Side-chain choices for a nanobody against a Fusobacterium DUF1871 protein

A glycine, the one residue without a side chain, lay in a helix at the binding site of the target, a DUF1871 domain-containing protein from Fusobacterium. The site also held leucines, isoleucines and several polar or charged residues.

Target sequence: MVSSKEKLIELIEFGNEIKEIINLWDPMGLIDFCPADEYETNRIIEELSKNISAQDLAEKINKIFKNSYNELYEIEKNEEIKIARKILKVYNIEEERGI

The binder was a nanobody of 120 residues, with this starting sequence: EVQLVESGGRLVRTGGSLRLSCAASGLTLRLFIVSWFRQAPGKEREVVADIIVLDGTAWHADFVKGRFTISRDNAKNTVYLQMNSLKPEDTAVYYCARSPPINPGNYDHWGQGTQVTVSS

Predicted structure:
């Protein structure tokens, strides 16, 4: 059995992998000033809990960032889908390991 | 859209038992940590127990160890607190809260609380 310390570390590492994808993507162009807010990343993780498709996740990403930034968020759908697929790839790997 | 709803709190006598429920609506708990807290009048809120919802791994505060048990039912999207051998000192409002994996201990959703009163 995995110890409680090991499972907690695995969960934190998963969260940080998603956060890193968002930071490298940098949709608002703000990485030099502030990294992506944990709020947006946690909202994306919530959607992963719901067994979501890449297309539906991309729609949620759009809504999450527009809620935070309104008209300043101007990312095209194809870019959102590419990011959603990258996030889902990480999630599927970690789910196979027991996340 | 996301809410946690506690239920099960009531008046019981010393030595009695209760089971509290924390039902999630509009969210899943699977990738998150859920905690039970309590707050008695005039006291600071304190953690009672934590659970990693994914596999049921749990921790209990020393002042409740052996008497309270946190558990979950993933099919019902619900976390429980079984409370046995209740004492007047357990009188408090009990809250459940969810913590995301990125910064554990920063709770993003709280229930409204359920009152537990333990009489002499």
């Amino acid at each position: 059995m995995v110890s409680s310390k090991e499972k907690l570390i695995e969960l934190i590492e998963f969260g940080n992998e998603i956060k890193e994808i968002i930071n490298l993507w940098d949709p608002m162009g703000l990485i030099d000033f502030c990294p992506a807010d944990e709020y947006e990343t946690n909202r994306i993780i919530e959607e992963l809990s719901k067994n979501i498709s890449a297309q539906d996740l991309a729609e949620k990403i759009n809504k999450i960032f527009k809620n935070s930034y309104n008209e300043l968020y101007e990312i095209e759908k194809n870019e959102e889908i590419k990011i959603a697929r990258k996030i889902l790839k990480v999630y599927n790997i970690e789910e196979e390991r027991g996340i | 859209e996301v809410q946690l709803v506690e239920s099960g709190g009531r008046l019981v006598r010393t030595g009695g038992s209760l089971r509290l429920s924390c039902a999630a609506s509009g969210l899943t708990l699977r990738l998150f940590i859920v905690s039970w807290f309590r707050q008695a009048p005039g006291k600071e809120r304190e953690v009672v127990a934590d659970i990693i919802v994914l596999d049921g791994t749990a921790w209990h505060a020393d002042f409740v160890k052996g008497r309270f048990t946190i558990s979950r039912d993933n099919a019902k999207n619900t976390v429980y607190l079984q409370m046995n051998s209740l004492k007047p000192e357990d009188t408090a409002v009990y809250y459940c809260a969810r913590s995301p994996p990125i910064n554990p201990g920063n709770y993003d959703h709280w229930g409204q609380g359920t009152q537990v009163t333990v009489s002499s």

All structures and binding effects described here were computed, and experiments would be needed to confirm them. Residues are numbered sequentially along each chain, without an antibody numbering scheme. All three of the nanobody's binding loops, CDR1, CDR2 and CDR3, met the target at the start. Each trial introduced several mutations into the working design, the best binder up to that point, and was judged against it.

Trial 1. In predicted binding, I33L, T57S and I102W together were a large improvement over the starting design. In CDR3, Ile102 had lain against target Gly15, Lys19, Glu38, Thr41 and Ile45. Trp102 covered target Ile12, Gly15 and Ile45 and hydrogen-bonded to Asn42. The glycine plausibly left room for the broad indole ring, whose NH can donate a hydrogen bond. In CDR1, residue 33 moved from target Leu11 to Leu8, while in CDR2, residue 57 gave up its packing against target Ser4. Binder Thr28, Pro100 and Pro104 also lost contacts. No mutation could be credited alone, and all three were carried forward.

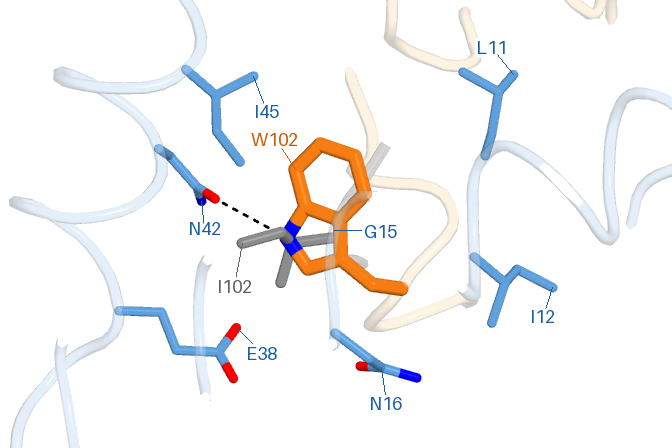
I102W near target Ile12, Gly15, Asn42 and Ile45, with the old side chain gray, the new one orange and target residues blue. These views use one predicted model apiece and draw its polar contacts as dashes; the text follows the consensus of the predictions, so the two can differ.

Trial 2. Upon mutation to F32N and L54E, the complex was predicted to form far less readily. Phe32 in CDR1 had rested on target Asn42 and Glu46, and Leu54 in CDR2 on target Lys7, Leu11 and Ile99. The variant could not be placed reliably, but polar replacements probably removed useful nonpolar surface.

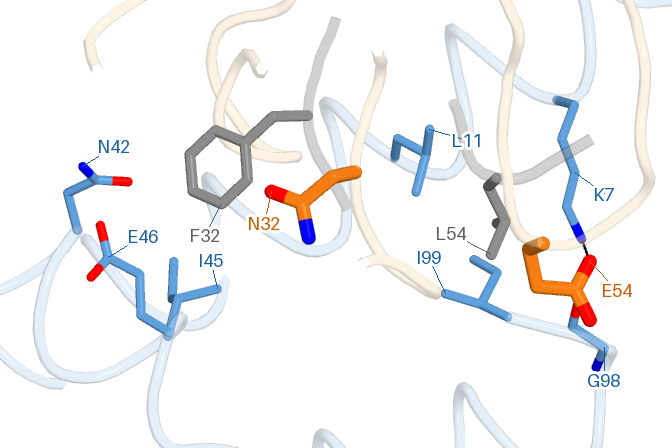
L54E and F32N with target Lys7, Leu11, Asn42, Glu46 and Ile99.

Trial 3. G26V and R30S were tried in CDR1, and modelled binding dropped. Gly26 had only grazed target Glu46, whereas Arg30 had hydrogen-bonded to target Tyr91. Neither replacement held a steady contact, and binder Leu31 lost target Ile99. Serine was presumably too short to span the arginine's distance.

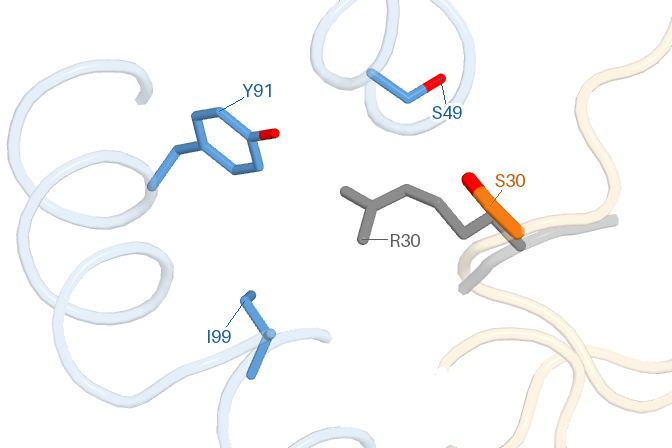
R30S with target Ser49, Tyr91 and Ile99.

Trial 4. L31I, D50E and L54F yielded what was predicted to be a looser binder. In CDR1, residue 31 kept target Leu11 but exchanged Ile99 for Phe14. Phe54 met target Lys7 and Gly98, leaving Leu11 and Ile99, and residue 50 in CDR2 lost a marginal contact. Binder Ser57 gained a hydrogen bond to target Ser4, but binder Phe32, Leu33 and Asp55 lost packing. Shape therefore seemed to matter as well as hydrophobicity.

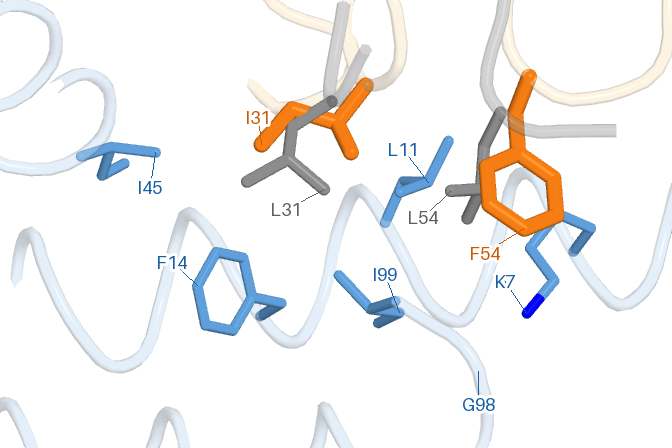
L54F and L31I beside target Lys7, Leu11, Phe14, Gly98 and Ile99.

Trial 5. According to the structural model, F32H, L54F and P104L greatly decreased binding, and no dependable arrangement emerged. Pro104 in CDR3 had made no steady contact, so the likelier causes were a more polar ring against target Asn42 and Glu46 and a bulkier side chain against target Leu11.

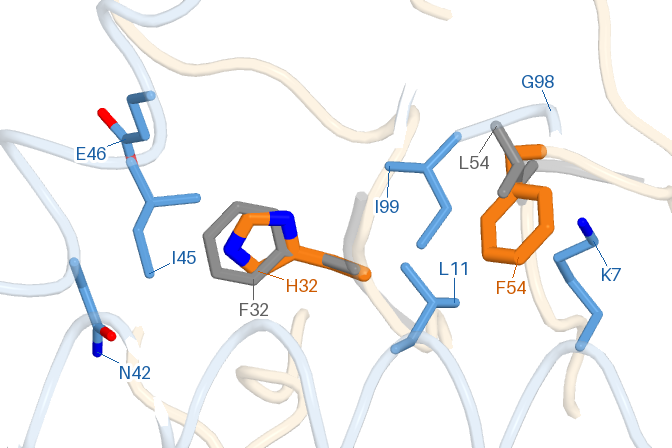
L54F and F32H laid onto the earlier design's pose, near target Leu11, Asn42, Glu46 and Ile99.

Trial 6. When D50V, W102F and N103Y were introduced, predicted binding declined sharply. Asp50 had scarcely reached the target, but in CDR3, Trp102 and Asn103 had hydrogen-bonded to target Asn42 and Glu38, respectively. The new contacts were uncertain. Phenylalanine lacks the indole NH, however, and tyrosine holds its donor much farther out than asparagine, so both bonds may have been lost.

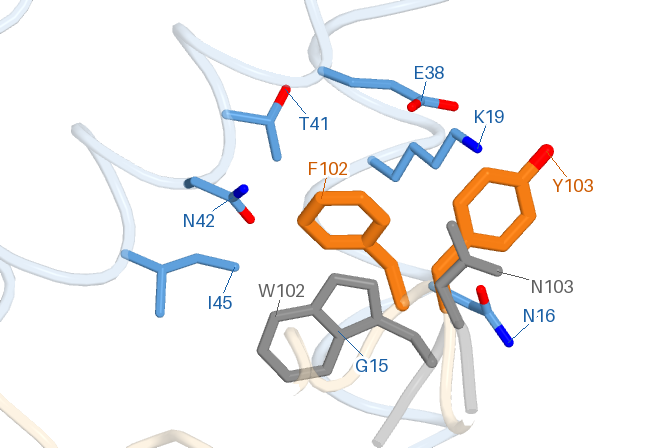
W102F and N103Y with target Gly15, Glu38, Asn42 and Ile45.

Trial 7. In computed binding, L27W with W102L was a large step backward, leaving the binder's position unresolved. Leu27 in CDR1 had only brushed target Glu46. Leucine at binder position 102 offered neither a flat ring nor a hydrogen bond, a likely cost, although the added bulk at 27 could also have contributed.

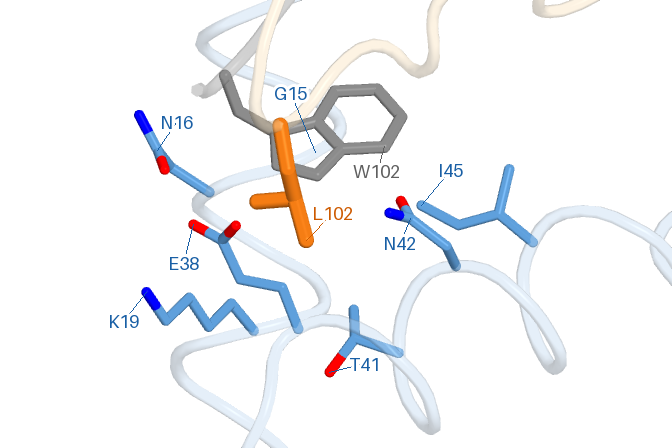
W102L with target Gly15, Asn42 and Ile45.

Trial 8. With F32G and W102S, the complex was expected to form much less readily. The two aromatic side chains had together covered target Ile12, Gly15, Asn42, Ile45 and Glu46. No trustworthy structure resulted, but glycine and serine could hardly have filled the same space.

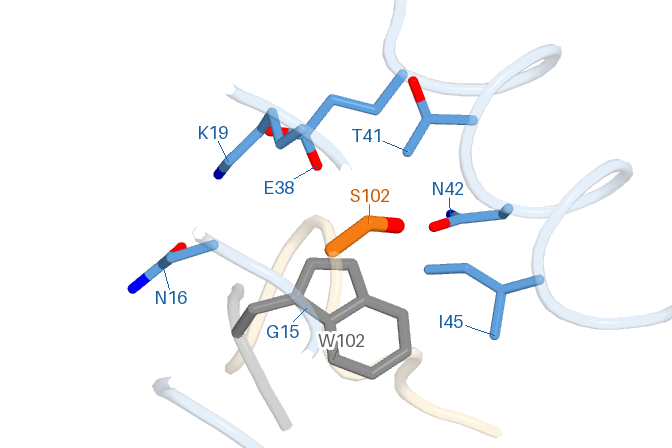
W102S laid onto the earlier design's pose, near target Gly15, Asn42 and Ile45.

Trial 9. L31F and P101I were tried, and modelled binding dropped steeply. Leu31 and the CDR3 residue Pro101 had converged on target Leu11, with the leucine also reaching target Ile99. The variant's geometry was uncertain. Larger side chains may have crowded this patch, and removing proline may have loosened the loop beside binder Trp102.

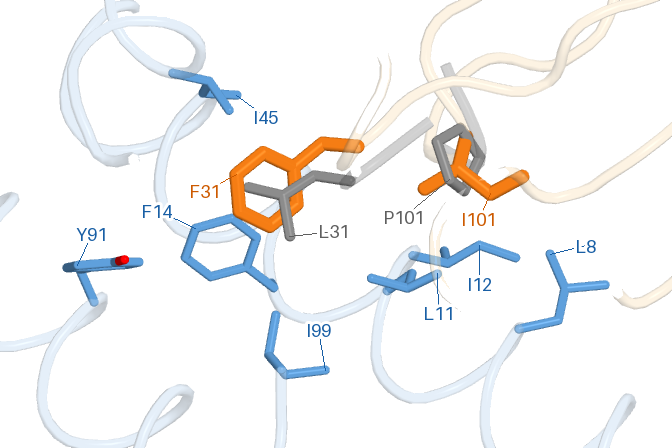
L31F and P101I around target Leu8, Leu11, Phe14 and Ile99.

Trial 10. G26R, D55Y and D108T gave a binder predicted to hold more loosely. In CDR2, Tyr55 kept the aspartate's contact with target Lys7, added Arg97 and Gly98, and hydrogen-bonded to Glu94. Residue 26 still only grazed the target, while residue 108 in CDR3 lost its hydrogen bond to target Asn42. The nanobody shifted, gaining a salt bridge from its Arg30 to target Glu95 but losing some earlier packing by its leucines 31, 33 and 54. The new contacts apparently did not repay those displaced.

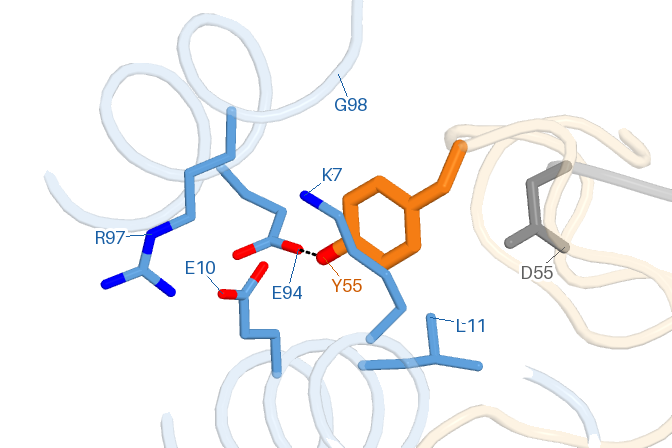
D55Y with target Lys7, Glu94, Arg97 and Gly98.

Trial 11. In the model, R30G, W102N and N103F decreased binding greatly. The original residues had hydrogen-bonded to target Tyr91, Asn42 and Glu38, respectively. New contacts could not be assigned, but glycine and phenylalanine have no side-chain donors, and asparagine probably could not replace the indole's packing.

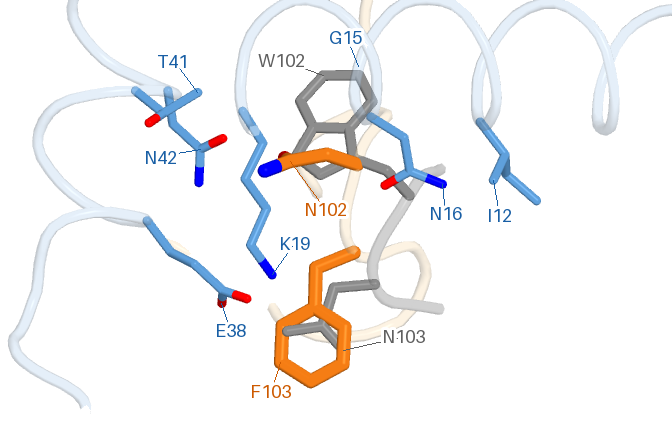
W102N and N103F near target Gly15, Glu38 and Asn42.

Trial 12. When D50Y and P101D were introduced, computed binding declined severely, without a well-defined complex. Aspartate at binder position 101 would have put a charge where proline had touched target Leu11, probably a poor match. Tyrosine added bulk at position 50, previously in faint contact with target Met1, and its effect could not be separated.

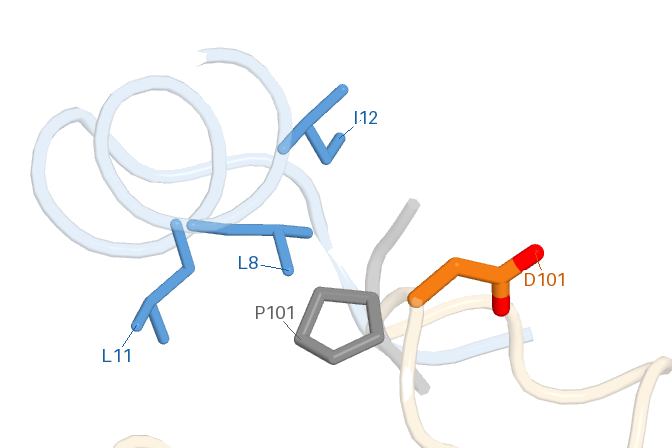
P101D laid onto the earlier design's pose, beside target Leu8, Leu11 and Ile12.

Trial 13. For predicted binding, L27H, T28Q and D108L were a major setback. His27 settled against target Glu46, which the leucine had only skimmed, and residue 28 in CDR1 remained marginal. Leu108 lost the aspartate's hydrogen bond to target Asn42. The nanobody shifted and gained some packing, but its Trp102 and Asn103 lost their hydrogen bonds. As in trial 10, a shift accompanied replacement of Asp108, suggesting that this residue helped position CDR3.

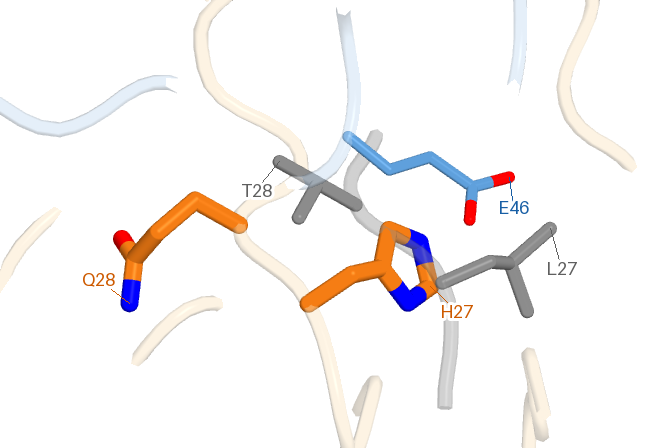
L27H and T28Q beside target Glu46.

Trial 14. After P101I, W102L and D108S, the modelled complex formed far less readily and had no reliable geometry. These CDR3 positions had supplied packing against target Leu11, Ile12, Gly15 and Ile45, as well as hydrogen bonds to Asn42. The result agreed with trials 7 and 9 without isolating a cause.

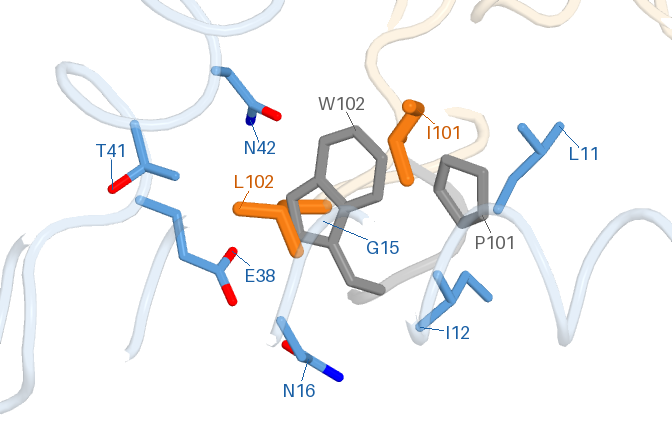
W102L and P101I with target Leu11, Ile12, Gly15 and Asn42.

Trial 15. L27G and F32W were tried, and modelled binding rose. Gly27, like the leucine, hardly met target Glu46. Trp32 stayed on target Asn42 but gave up the phenylalanine's contact with Glu46, so the local contacts did not explain the gain. Elsewhere, the binder's framework residue Glu1 gained a hydrogen bond to target Tyr39 and packing against Tyr39 and Arg43. Removing the leucine may have let the nanobody's N-terminus approach. Both mutations entered the working design.

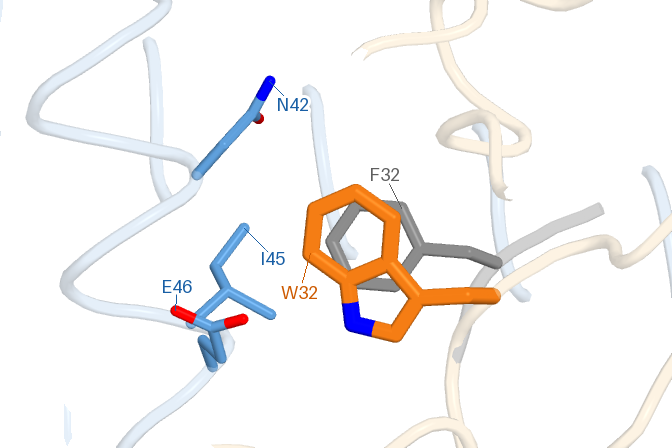
F32W with target Asn42, Ile45 and Glu46.

Trial 16. R30K, L54H and D108N yielded a far looser binder in the prediction, with no secure placement. Arg30 had hydrogen-bonded to target Tyr91 and the backbone of Ile99, a bridge that lysine's single amino group might not reproduce. Histidine brought polarity to the position facing target Leu11 and Ile99. Binder Asp108 had by then been only lightly touching target Asn42, leaving its contribution unclear.

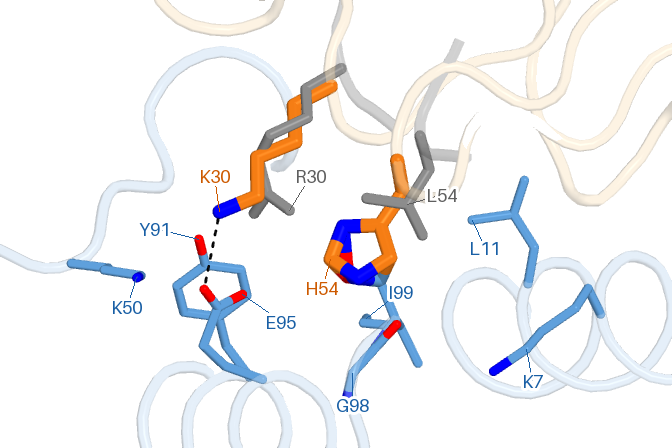
L54H and R30K near target Lys7, Leu11, Tyr91 and Ile99.

Trial 17. According to the model, L54G and R98G strongly decreased binding. Leu54 had nestled against target Lys7, Leu11 and Ile99, and Arg98 in CDR3 had formed a salt bridge with target Glu46. The variant could not be positioned with confidence, but glycine could supply neither interaction and may have made both loops more flexible.

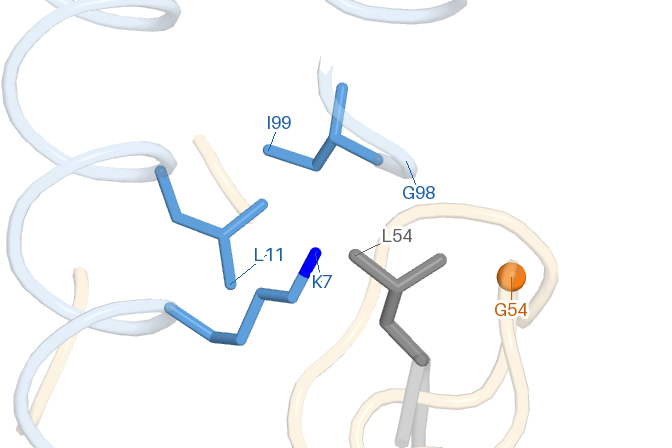
L54G with target Lys7, Leu11, Gly98 and Ile99.

Trial 18. When S57L and A58T were introduced into CDR2, predicted binding held about steady. Leu57 leaned on target Ser4, which the serine had only grazed, and residue 58 had no lasting contact in either form. This edge of the interface seemed to contribute little, and the mutations were not kept.

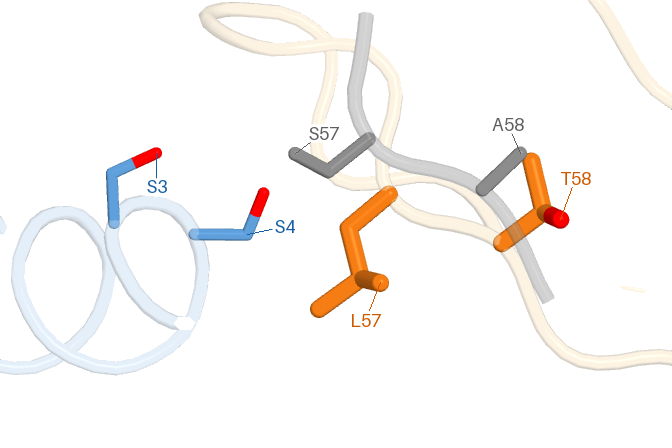
S57L and A58T beside target Ser3 and Ser4.

Trial 19. In computed binding, L33M, S57Y and W102Q fell far behind the working design, and their contacts remained unresolved. Leu33 had lain against target Leu8, Ser57 had been peripheral, and Trp102 had covered target Gly15, Asn42 and Ile45. Glutamine can donate a hydrogen bond as tryptophan did, so the missing ring may have mattered, though the other mutations could have shared the cost.

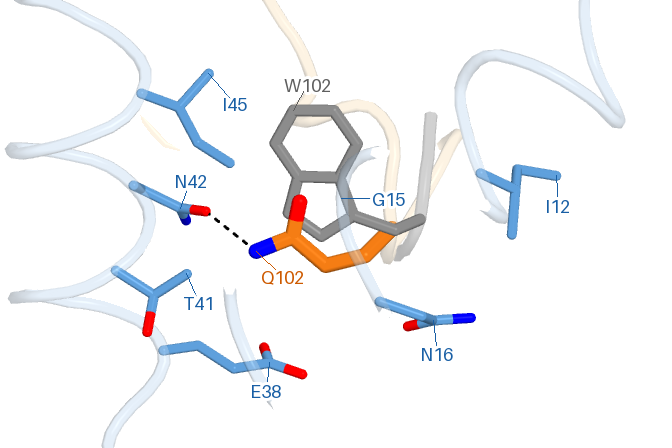
W102Q with target Gly15, Asn42 and Ile45.

The best design overall came from trial 15 and carried L27G, F32W, I33L, T57S and I102W. Its predicted binding was far better than that of the start, and its interface was modelled with moderate confidence.

Final sequence: EVQLVESGGRLVRTGGSLRLSCAASGGTLRLWLVSWFRQAPGKEREVVADIIVLDGSAWHADFVKGRFTISRDNAKNTVYLQMNSLKPEDTAVYYCARSPPWNPGNYDHWGQGTQVTVSS

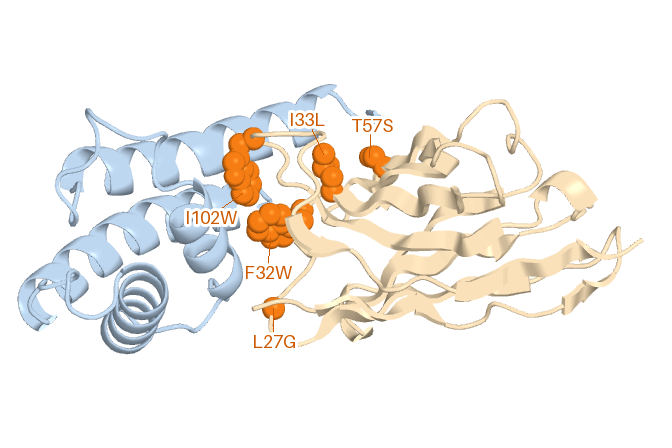
The whole final complex, with the target pale blue, the binder pale orange and side chains that differ from the start as orange spheres.

For this target, the predictions favored tryptophan at binder position 102, lying over target Gly15 and Ile45 and hydrogen-bonding to Asn42, with another large aromatic residue at binder position 32. They favored leucines at binder positions 31 and 54 and proline at 101 around target Leu11, while binder Leu33 and Ile52 covered target Leu8. Polar links completed the interface, from binder Arg30 to target Tyr91 and the Ile99 backbone, binder Arg98 to target Glu46, binder Asn103 to target Glu38, and binder Glu1 to target Tyr39. The last appeared in the design with glycine at binder position 27.

The predictions disfavored smaller or more polar replacements for the binder's aromatic residues at 32 and 102, changes of shape or polarity around target Leu11, and replacement of binder Arg30, Arg98, Asn103 or Asp108. Extra contacts from binder positions 55 and 57 brought no net predicted gain in the combinations tried. Because every trial combined mutations, each preference for a single position remained an inference.